Engineer: The target is a HicA family addiction module toxin from an Actinomycetes bacterium.

Target sequence: MVDPRFPSMKAKQLRRVIDRLGYVRARKGSGSHQTLKAPGRPTIVWAHHDGATLAPGLVHAVLCKQIGLDVEEALALLSKKGR

Starting antibody Fv: VH: DVQLQESGPSLVKPSQTLSLTCSVTGDSVTSNFWSWIRKFPGNRLEYMGFVDYSGNAEYNPSLKSRISITRDTSKNQYYLDLNSVTTEDTATYYCANNGLAYWGQGTLVTVSA VL: DIVLTQSPATLSVTPGNSVSLSCRASQSSSSLSHWYQQKSHESPRLLIKYTFLRHSGIPSRFSGSGSGTDFTLSINSVETEDFGMYFCQQNYGVVMTFGGGTKLEIK

Modelled complex:
């Protein structure tokens, strides 16, 4: 059950949040799959094209399960203040 | 509660290897990313690098040729090795988790002949 | 690489007054700023993460703001236990970068 405060969003919008956490493309790979790394954070694989609409459950999974933010941190980053 | 404790020598001679241990309690060393940070005289902080969930390390490019960060999962510890030290490596060394929310108390290491 | 310049280097304040500490990044990036306090003979203490989010247990008199290259830590009604060093920090790539610090001292 995903917290109802999590929005759907375009992949490009979520990618900007990920970049603001300090993630960058590791070892300049190629193709549609990108390995992203940030100091002191889990490595993630990004394979979403910019125009894809990501459901709320996926937004939650990326930020809280893959990256490991708690729910309040994730929601803060998704708010207008976190922009 | 996560707690971190640095240990190791307080005095190291130039050209030697500085070796420090961080002992982690309240969390598994495999469940987090673990960092080393140092503070020079004059209050300048420098991030040195980290070890990830898989035991892979990434380093500050300024230290890349001299630094190694490793871990021992059976002892729940992770380590800093800094080779070929000079007096410019005199600093207080801290271990910390990801997010830098938990820090050890710090250990002063003096590099002096 | 990003350089974080903190100003002023030293800030003298009478307890009860409010202050703002500045952190300026050398280039515009998408990165957010984090803030730490370090008192004499203590380890750094995380105050603010992601520019505006107070860490657990941090008093509400601490707040953060900013975007782009300019970030601010504000302390409303400074208390005597607030004196010490304050550092900003950003994550970018594989490197965490710290500012040079601002010393907050009693006037």
């Amino acid at each position: 059950m995903v917290d109802p405060r999590f929005p759907s969003m375009k992949a490009k919008q979520l990618r900007r949040v990920i970049d603001r956490l300090g993630y960058v493309r590791a070892r300049k790979g190629s193709g549609s799959h990108q390995t992203l790394k940030a100091p002191g954070r889990p490595t993630i694989v990004w394979a979403h094209h910019d125009g894809a609409t990501l459901a709320p459950g996926l937004v939650h999974a990326v930020l809280c399960k893959q990256i490991g933010l708690d729910v309040e941190e994730a929601l803060a980053l998704l708010s207008k203040k976190g922009r | 509660d996560v707690q971190l404790q640095e240990s190791g020598p307080s005095l190291v001679k130039p050209s030697q290897t500085l070796s420090l241990t961080c002992s982690v309690t309240g969390d598994s060393v495999t469940s987090n990313f673990w960092s080393w940070i140092r503070k020079f005289p004059g209050n300048r902080l420098e991030y040195m690098g980290f070890v990830d969930y898989s035991g892979n390390a990434e380093y500050n490019p300024s230290l890349k040729s001299r630094i190694s960060i490793t871990r021992d999962t059976s002892k729940n510890q992770y380590y800093l090795d800094l080779n070929s030290v000079t007096t410019e490596d005199t600093a207080t060394y801290y271990c910390a988790n990801n997010g830098l929310a938990y820090w050890g108390q710090g250990t002063l290491v003096t590099v002096s002949a | 690489d990003i350089v974080l310049t903190q100003s002023p280097a030293t800030l003298s304040v009478t307890p009860g007054n409010s202050v703002s500490l500045s952190c300026r990044a050398s280039q515009s990036s998408s990165s957010l700023s984090h803030w730490y306090q370090q008192k004499s003979h203590e380890s750094p203490r995380l105050l603010i993460k992601y520019t505006f989010l107070r860490h657990s247990g941090i008093p509400s008199r601490f707040s953060g703001s900013g975007s782009g290259t300019d970030f601010t830590l504000s302390i409303n009604s400074v208390e005597t236990e607030d004196f010490g060093m304050y550092f900003c920090q950003q994550n970018y790539g594989v490197v965490m970068t710290f500012g040079g610090g601002t010393k907050l001292e009693i006037k």

Analyst: Every structure and change in binding here is a computer prediction, with none measured.

Engineer: Numbering each chain sequentially, the first variant has VH N98H with VL L32W and Y92L. What happens?

Analyst: VH N98 in CDR-H3 hydrogen-bonds to the backbone of target G40, VL L32 rests against target R20, and VL Y92 grazes target G22. Predicted binding is much weaker than for the starting design, which remains our template. The variant has no reliable pose. Losing the hydrogen bond or crowding R20 with tryptophan could each contribute.

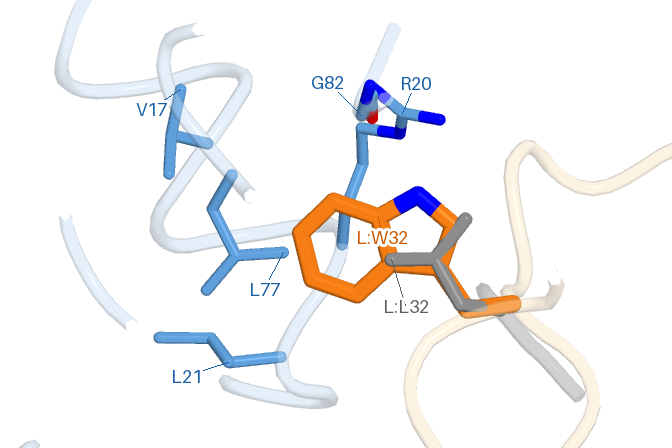
VL L32W is overlaid on the template's pose near target R20 and L21, with the old side chain gray, the new one orange and target residues blue. In every panel, a dashed line is a polar contact in that particular model; the text goes by what most predictions agree on, which may be fewer bonds.

Engineer: What about VH N98H and VL Y92L together with VL Y50K and L53H?

Analyst: The latter two sit in CDR-L2. VL Y50 lies against target L21, E73 and L77 and hydrogen-bonds to R41, while VL L53 meets target E73 and A76. This gives far weaker predicted binding and no dependable placement. Lysine may be a poor substitute for a ring lying against leucines, although the two swaps shared with the previous variant are also suspects.

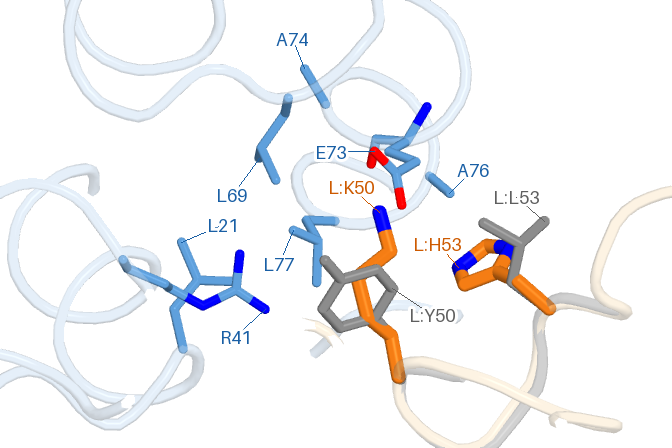
VL Y50K and L53H are overlaid on the template's pose beside target L21, R41, E73 and L77.

Engineer: How does VH F50L fare with VL S31A, F52L and G93E?

Analyst: VH F50 contacts target P39. In VL, S31 brushes target R20, F52 covers target A76, K81 and G82, and G93 shares a backbone hydrogen bond with target G22. Predicted binding is much weaker, and the pose is uncertain. Two aromatic surfaces are gone, and replacing glycine might also distort the CDR-L3 backbone.

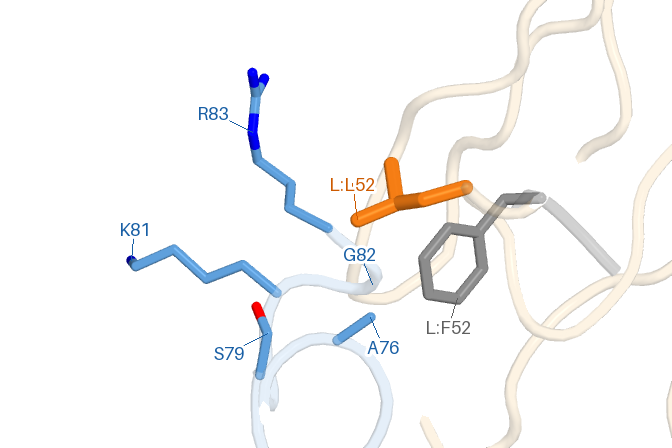
VL F52L is shown near target A76, K81 and G82.

Engineer: Suppose VL F52L comes with VL L32Q and VH E58Y.

Analyst: VH E58 in CDR-H2 forms a salt bridge with target K37, while the VL residues provide the packing around target A76 and R20. The result is far weaker predicted binding, with no trustworthy contacts to inspect. Tyrosine cannot supply glutamate's negative charge, but that loss cannot be separated from the packing changes.

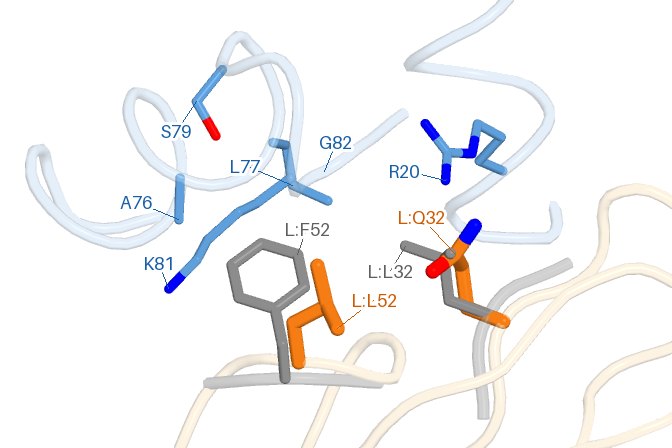
VL F52L and L32Q are overlaid on the template's pose near target R20, A76 and K81.

Engineer: And VL S31D, F52N and V94A?

Analyst: VL S31 and V94 only skim target R20 and P39, respectively, whereas VL F52 sits against the helical residues near the target's C terminus. Predicted binding comes out much weaker. No convincing pose emerges, so I can only infer that small, polar asparagine may replace the phenyl ring poorly.

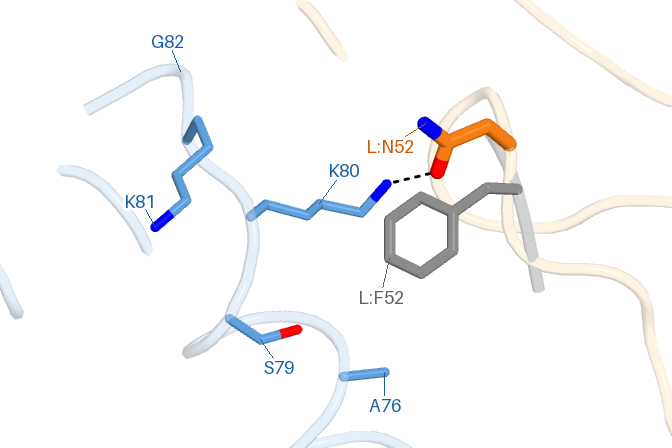
VL F52N appears beside target A76, K81 and G82.

Engineer: What does VH N98F do alongside VL S31D, Y92R and V95L?

Analyst: VH N98 supplies the bond to target G40, and the three VL residues lightly touch target R20, G22 and P39, in that order. Predicted binding weakens sharply, leaving the placement unresolved. Phenylalanine is bulkier than asparagine and its side chain cannot donate that hydrogen bond, which may be part of the cause.

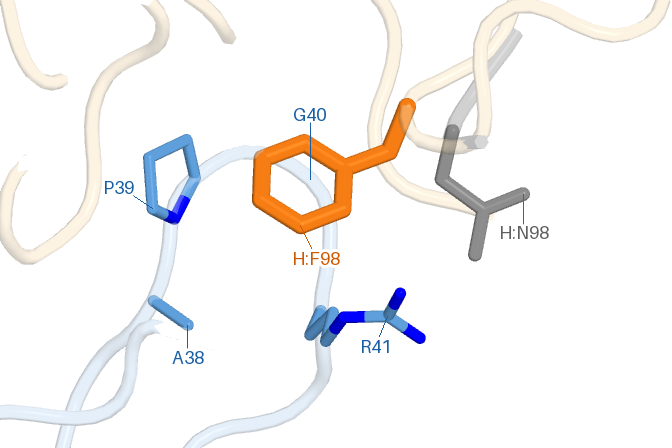
VH N98F is overlaid on the template's pose by target P39, G40 and R41.

Engineer: What follows from VL S31E, K49L and Y92S?

Analyst: VL S31 and Y92 make only glancing contacts, but framework residue VL K49 lies against target E73 and forms a salt bridge with it. This variant is predicted to bind far more weakly. Its pose is unreliable, though leucine would plausibly leave E73 without its charged partner on the antibody.

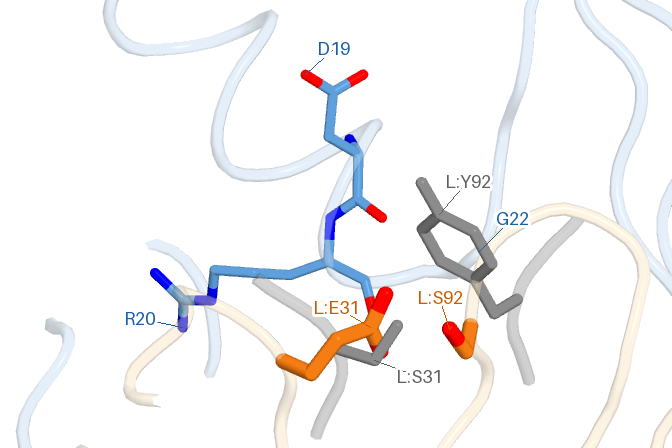
VL S31E and Y92S are shown with target D19, R20 and G22.

Engineer: What about VH F50R alone?

Analyst: That CDR-H2 phenylalanine rests on target P39. With arginine, predicted binding is much weaker, and here the single swap is responsible. There is no credible pose, but aromatic faces generally pair well with proline rings, and a flexible, charged chain probably fits less well.

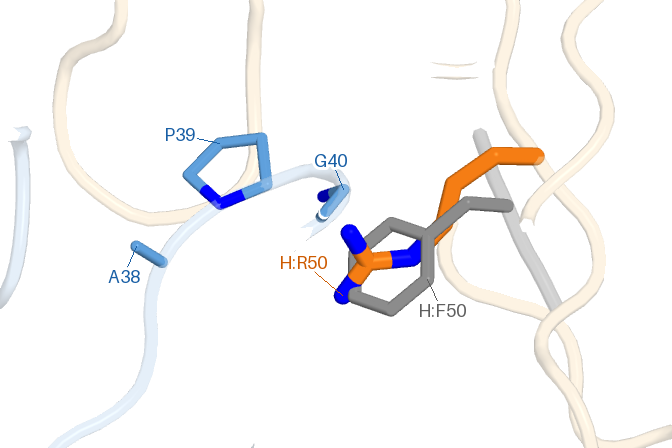
VH F50R is shown beside target A38, P39 and G40.

Engineer: How about VH F33S, Y53F and E58H with VL S31G?

Analyst: VH F33 in CDR-H1 spans target G40, R41 and P42. VH Y53 also touches P42, VH E58 pairs with target K37, and VL S31 grazes target R20. Predicted binding is weaker. VH S33 reaches only G40, and VH H58 touches K37 without the salt bridge, while VH F53 and VL G31 preserve the earlier contacts. Reduced packing and the lost charge pair are the likely costs.

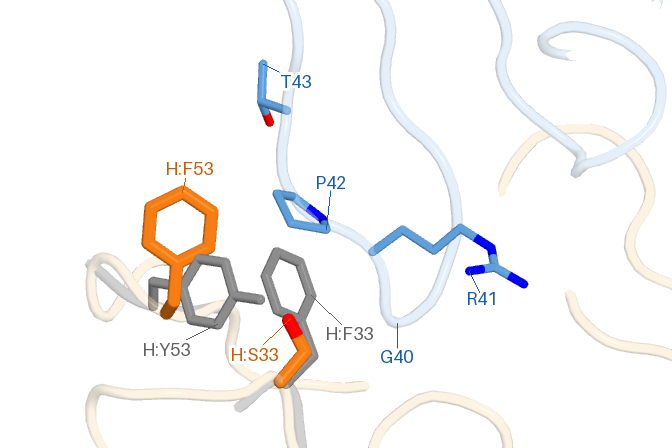
VH F33S and Y53F appear with target G40, R41 and P42.

Engineer: And VH F50K by itself?

Analyst: This replaces the ring against target P39 again. Predicted binding is far weaker, with no settled pose. Lysine and arginine together suggest that this spot tolerates trading an aromatic ring for a positive charge poorly.

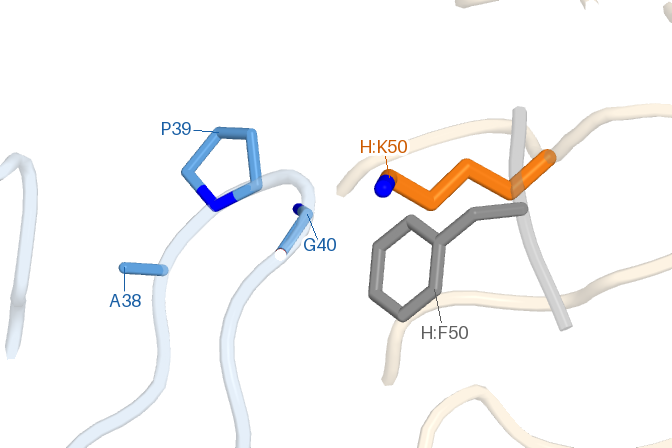
VH F50K is shown near target A38, P39 and G40.

Engineer: What happens with VH Y53W and N98M plus VL L53F and V94I?

Analyst: In the template, VH Y53 meets target P42 and VH N98 bonds to target G40. VL L53 contacts target E73 and A76, and VL V94 skims target P39. Much weaker predicted binding follows, without a reliable arrangement. Larger rings might crowd the interface, and methionine cannot reproduce asparagine's hydrogen bond.

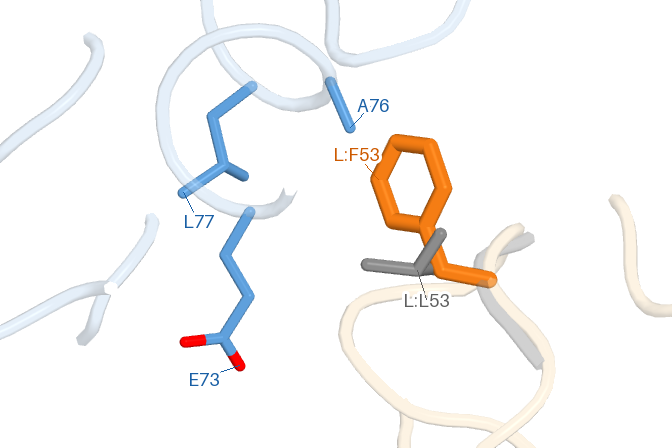
VL L53F is overlaid on the template's pose beside target E73, A76 and L77.

Engineer: Take VH F33I and N98D with VL L32V and F52W.

Analyst: The original VH residues both engage the target loop around G40. VL L32 meets target R20, and VL F52 meets target A76, K81 and G82. Predicted binding is much weaker, and the uncertain pose cannot tell us why. One possibility is that aspartate, though shaped like asparagine, lacks its hydrogen-bond donor.

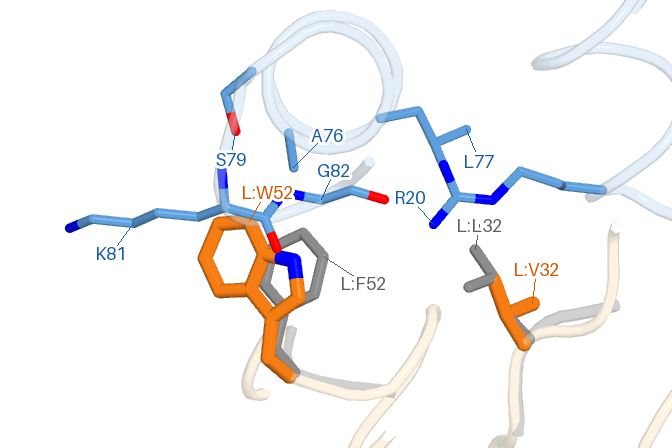
VL F52W and L32V are shown with target R20, A76 and K81.

Engineer: What does VL V94L do on its own?

Analyst: This CDR-L3 valine makes only marginal contact with target P39. Predicted binding is stronger, so the variant becomes the template. Leucine still only brushes P39, and the contacts do not explain the gain.

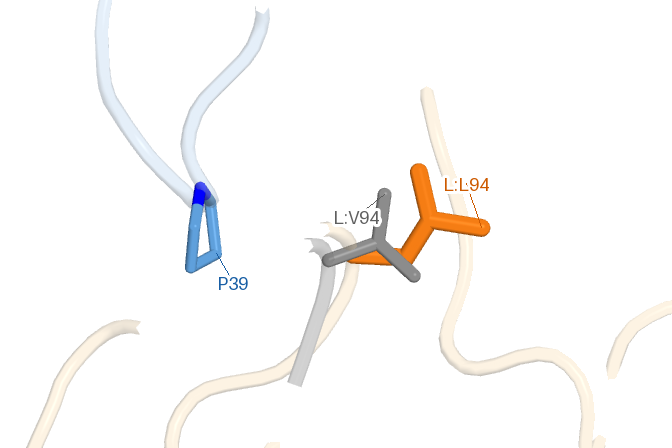
VL V94L is shown next to target P39.

Engineer: On that template, what about VH F33P and G99P with VL S31A and N91A?

Analyst: VH F33 covers target G40, R41 and P42, while VH G99 has no consistent contact. VL S31 grazes target D19, R20 and G22, and VL N91 lies against target P39. The combination strengthens predicted binding, and all four swaps enter the template.

VH P33 now sits against G40, and VH P99 lightly touches target R41 and E73. VL A31 brushes R20, and VL A91 keeps the P39 contact. Unchanged framework residue VH Y47 gains a hydrogen bond to the G40 backbone. The prolines may stiffen their loops while smaller side chains let the target settle in, but no single swap can take the credit.

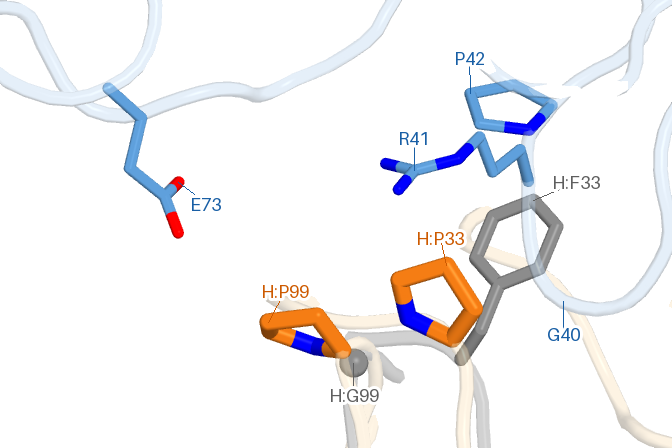
VH F33P and G99P appear with target G40, R41, P42 and E73.

Engineer: How do VL S30Y, Y50W and F52W compare?

Analyst: In this template, VL S30 hydrogen-bonds to the backbone of target D19. VL Y50 contacts target L21, E73 and L77 and bonds to R41, and VL F52 covers target A76, K81 and G82. Predicted binding becomes far weaker, so the template stays.

VL Y30 merely grazes target D19 and R20. VL W50 lies against L21, R41 and L77, bonding to E73 instead of R41, and VL W52 shifts to target L77 and K80. The larger rings seem to rearrange a fit that suited the original pair.

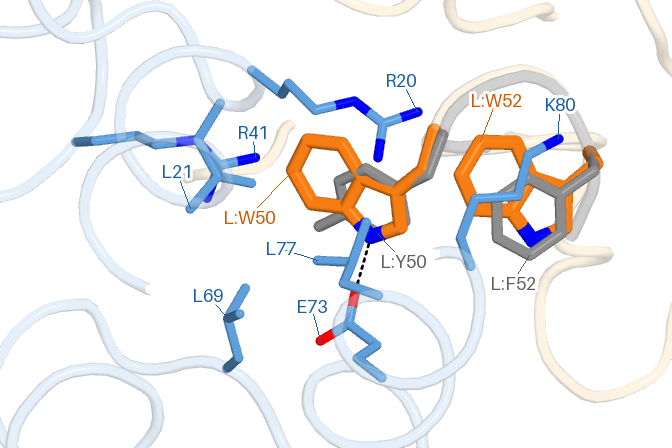
VL Y50W and F52W are shown among target L21, R41, E73, L77 and K80.

Engineer: And VL S30T, L53M and V95T?

Analyst: VL S30 has that bond to target D19, VL L53 contacts target E73 and A76, and VL V95 skims target P39. Predicted binding is stronger, and these swaps are kept. VL T30 loses the bond and only brushes target D19 and R20, while VL T95 stays marginal. VL M53 retains leucine's contacts and adds target E72. Its longer, flexible chain may follow the helix better, although its effect is not isolated.

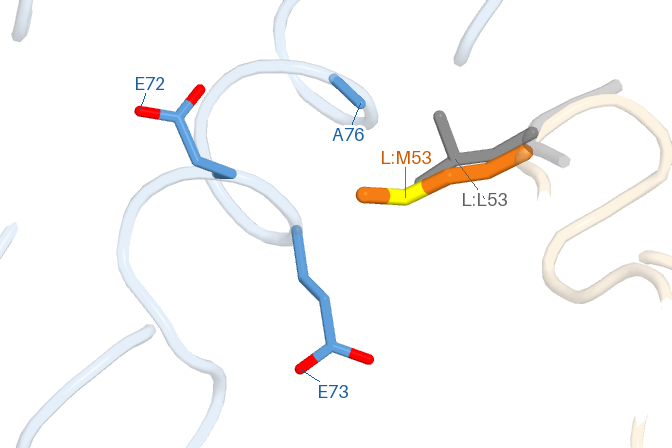
VL L53M is shown against target E72, E73 and A76.

Engineer: Which design is best overall?

Analyst: That one, which carries VH F33P and G99P with VL S30T, S31A, L53M, N91A, V94L and V95T. Its predicted binding is much stronger than the starting design's, and its interface is modelled with confidence.

Final sequence: VH: DVQLQESGPSLVKPSQTLSLTCSVTGDSVTSNPWSWIRKFPGNRLEYMGFVDYSGNAEYNPSLKSRISITRDTSKNQYYLDLNSVTTEDTATYYCANNPLAYWGQGTLVTVSA VL: DIVLTQSPATLSVTPGNSVSLSCRASQSSTALSHWYQQKSHESPRLLIKYTFMRHSGIPSRFSGSGSGTDFTLSINSVETEDFGMYFCQQAYGLTMTFGGGTKLEIK

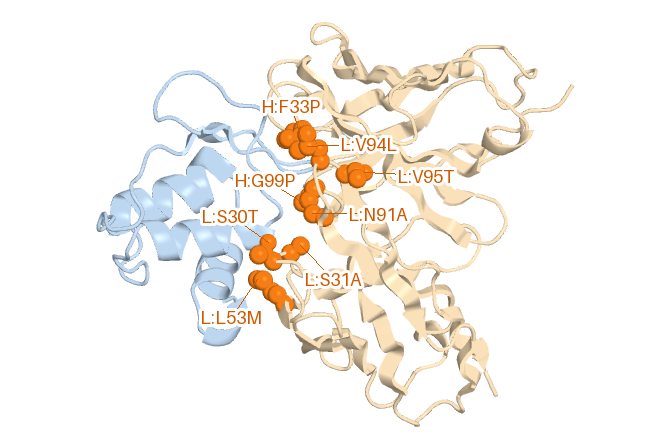
The whole final complex shows the target in pale blue and the binder in pale orange, with side chains that differ from the start as orange spheres.

Engineer: What does this target want from a binder?

Analyst: The predictions favor a close, largely nonpolar fit around the target loop from K37 to P42. In the final model, VH Y47 and F50 and VL A91 and M96 surround target P39. VH P33 and P99 meet target G40 and R41, and VH P33 and Y53 touch target P42. VL L94 now reaches target V24 and K37. Polar contacts complete the fit, with VH Y47 bonding to the G40 backbone and acidic VH E58 pairing with K37.

Along the target's helices, the favored design keeps positive VL K49 opposite target E73, tyrosine at VL 50 bonding to target R41 and E73, and phenylalanine at VL 52. Nonpolar VL M53 lies along target E72, E73 and A76, and VL L32 rests against target R20.

The clearest thing to avoid is a positive side chain at VH 50. Variants replacing VH E58 or N98, or VL L32, K49, Y50 or F52, all have weaker predicted binding too, though always alongside other swaps. Extra bulk is no dependable route either: every variant introducing tryptophan is predicted to bind much more weakly, while the favored ones combine loop prolines with modest changes around a retained set of aromatic and charged contacts.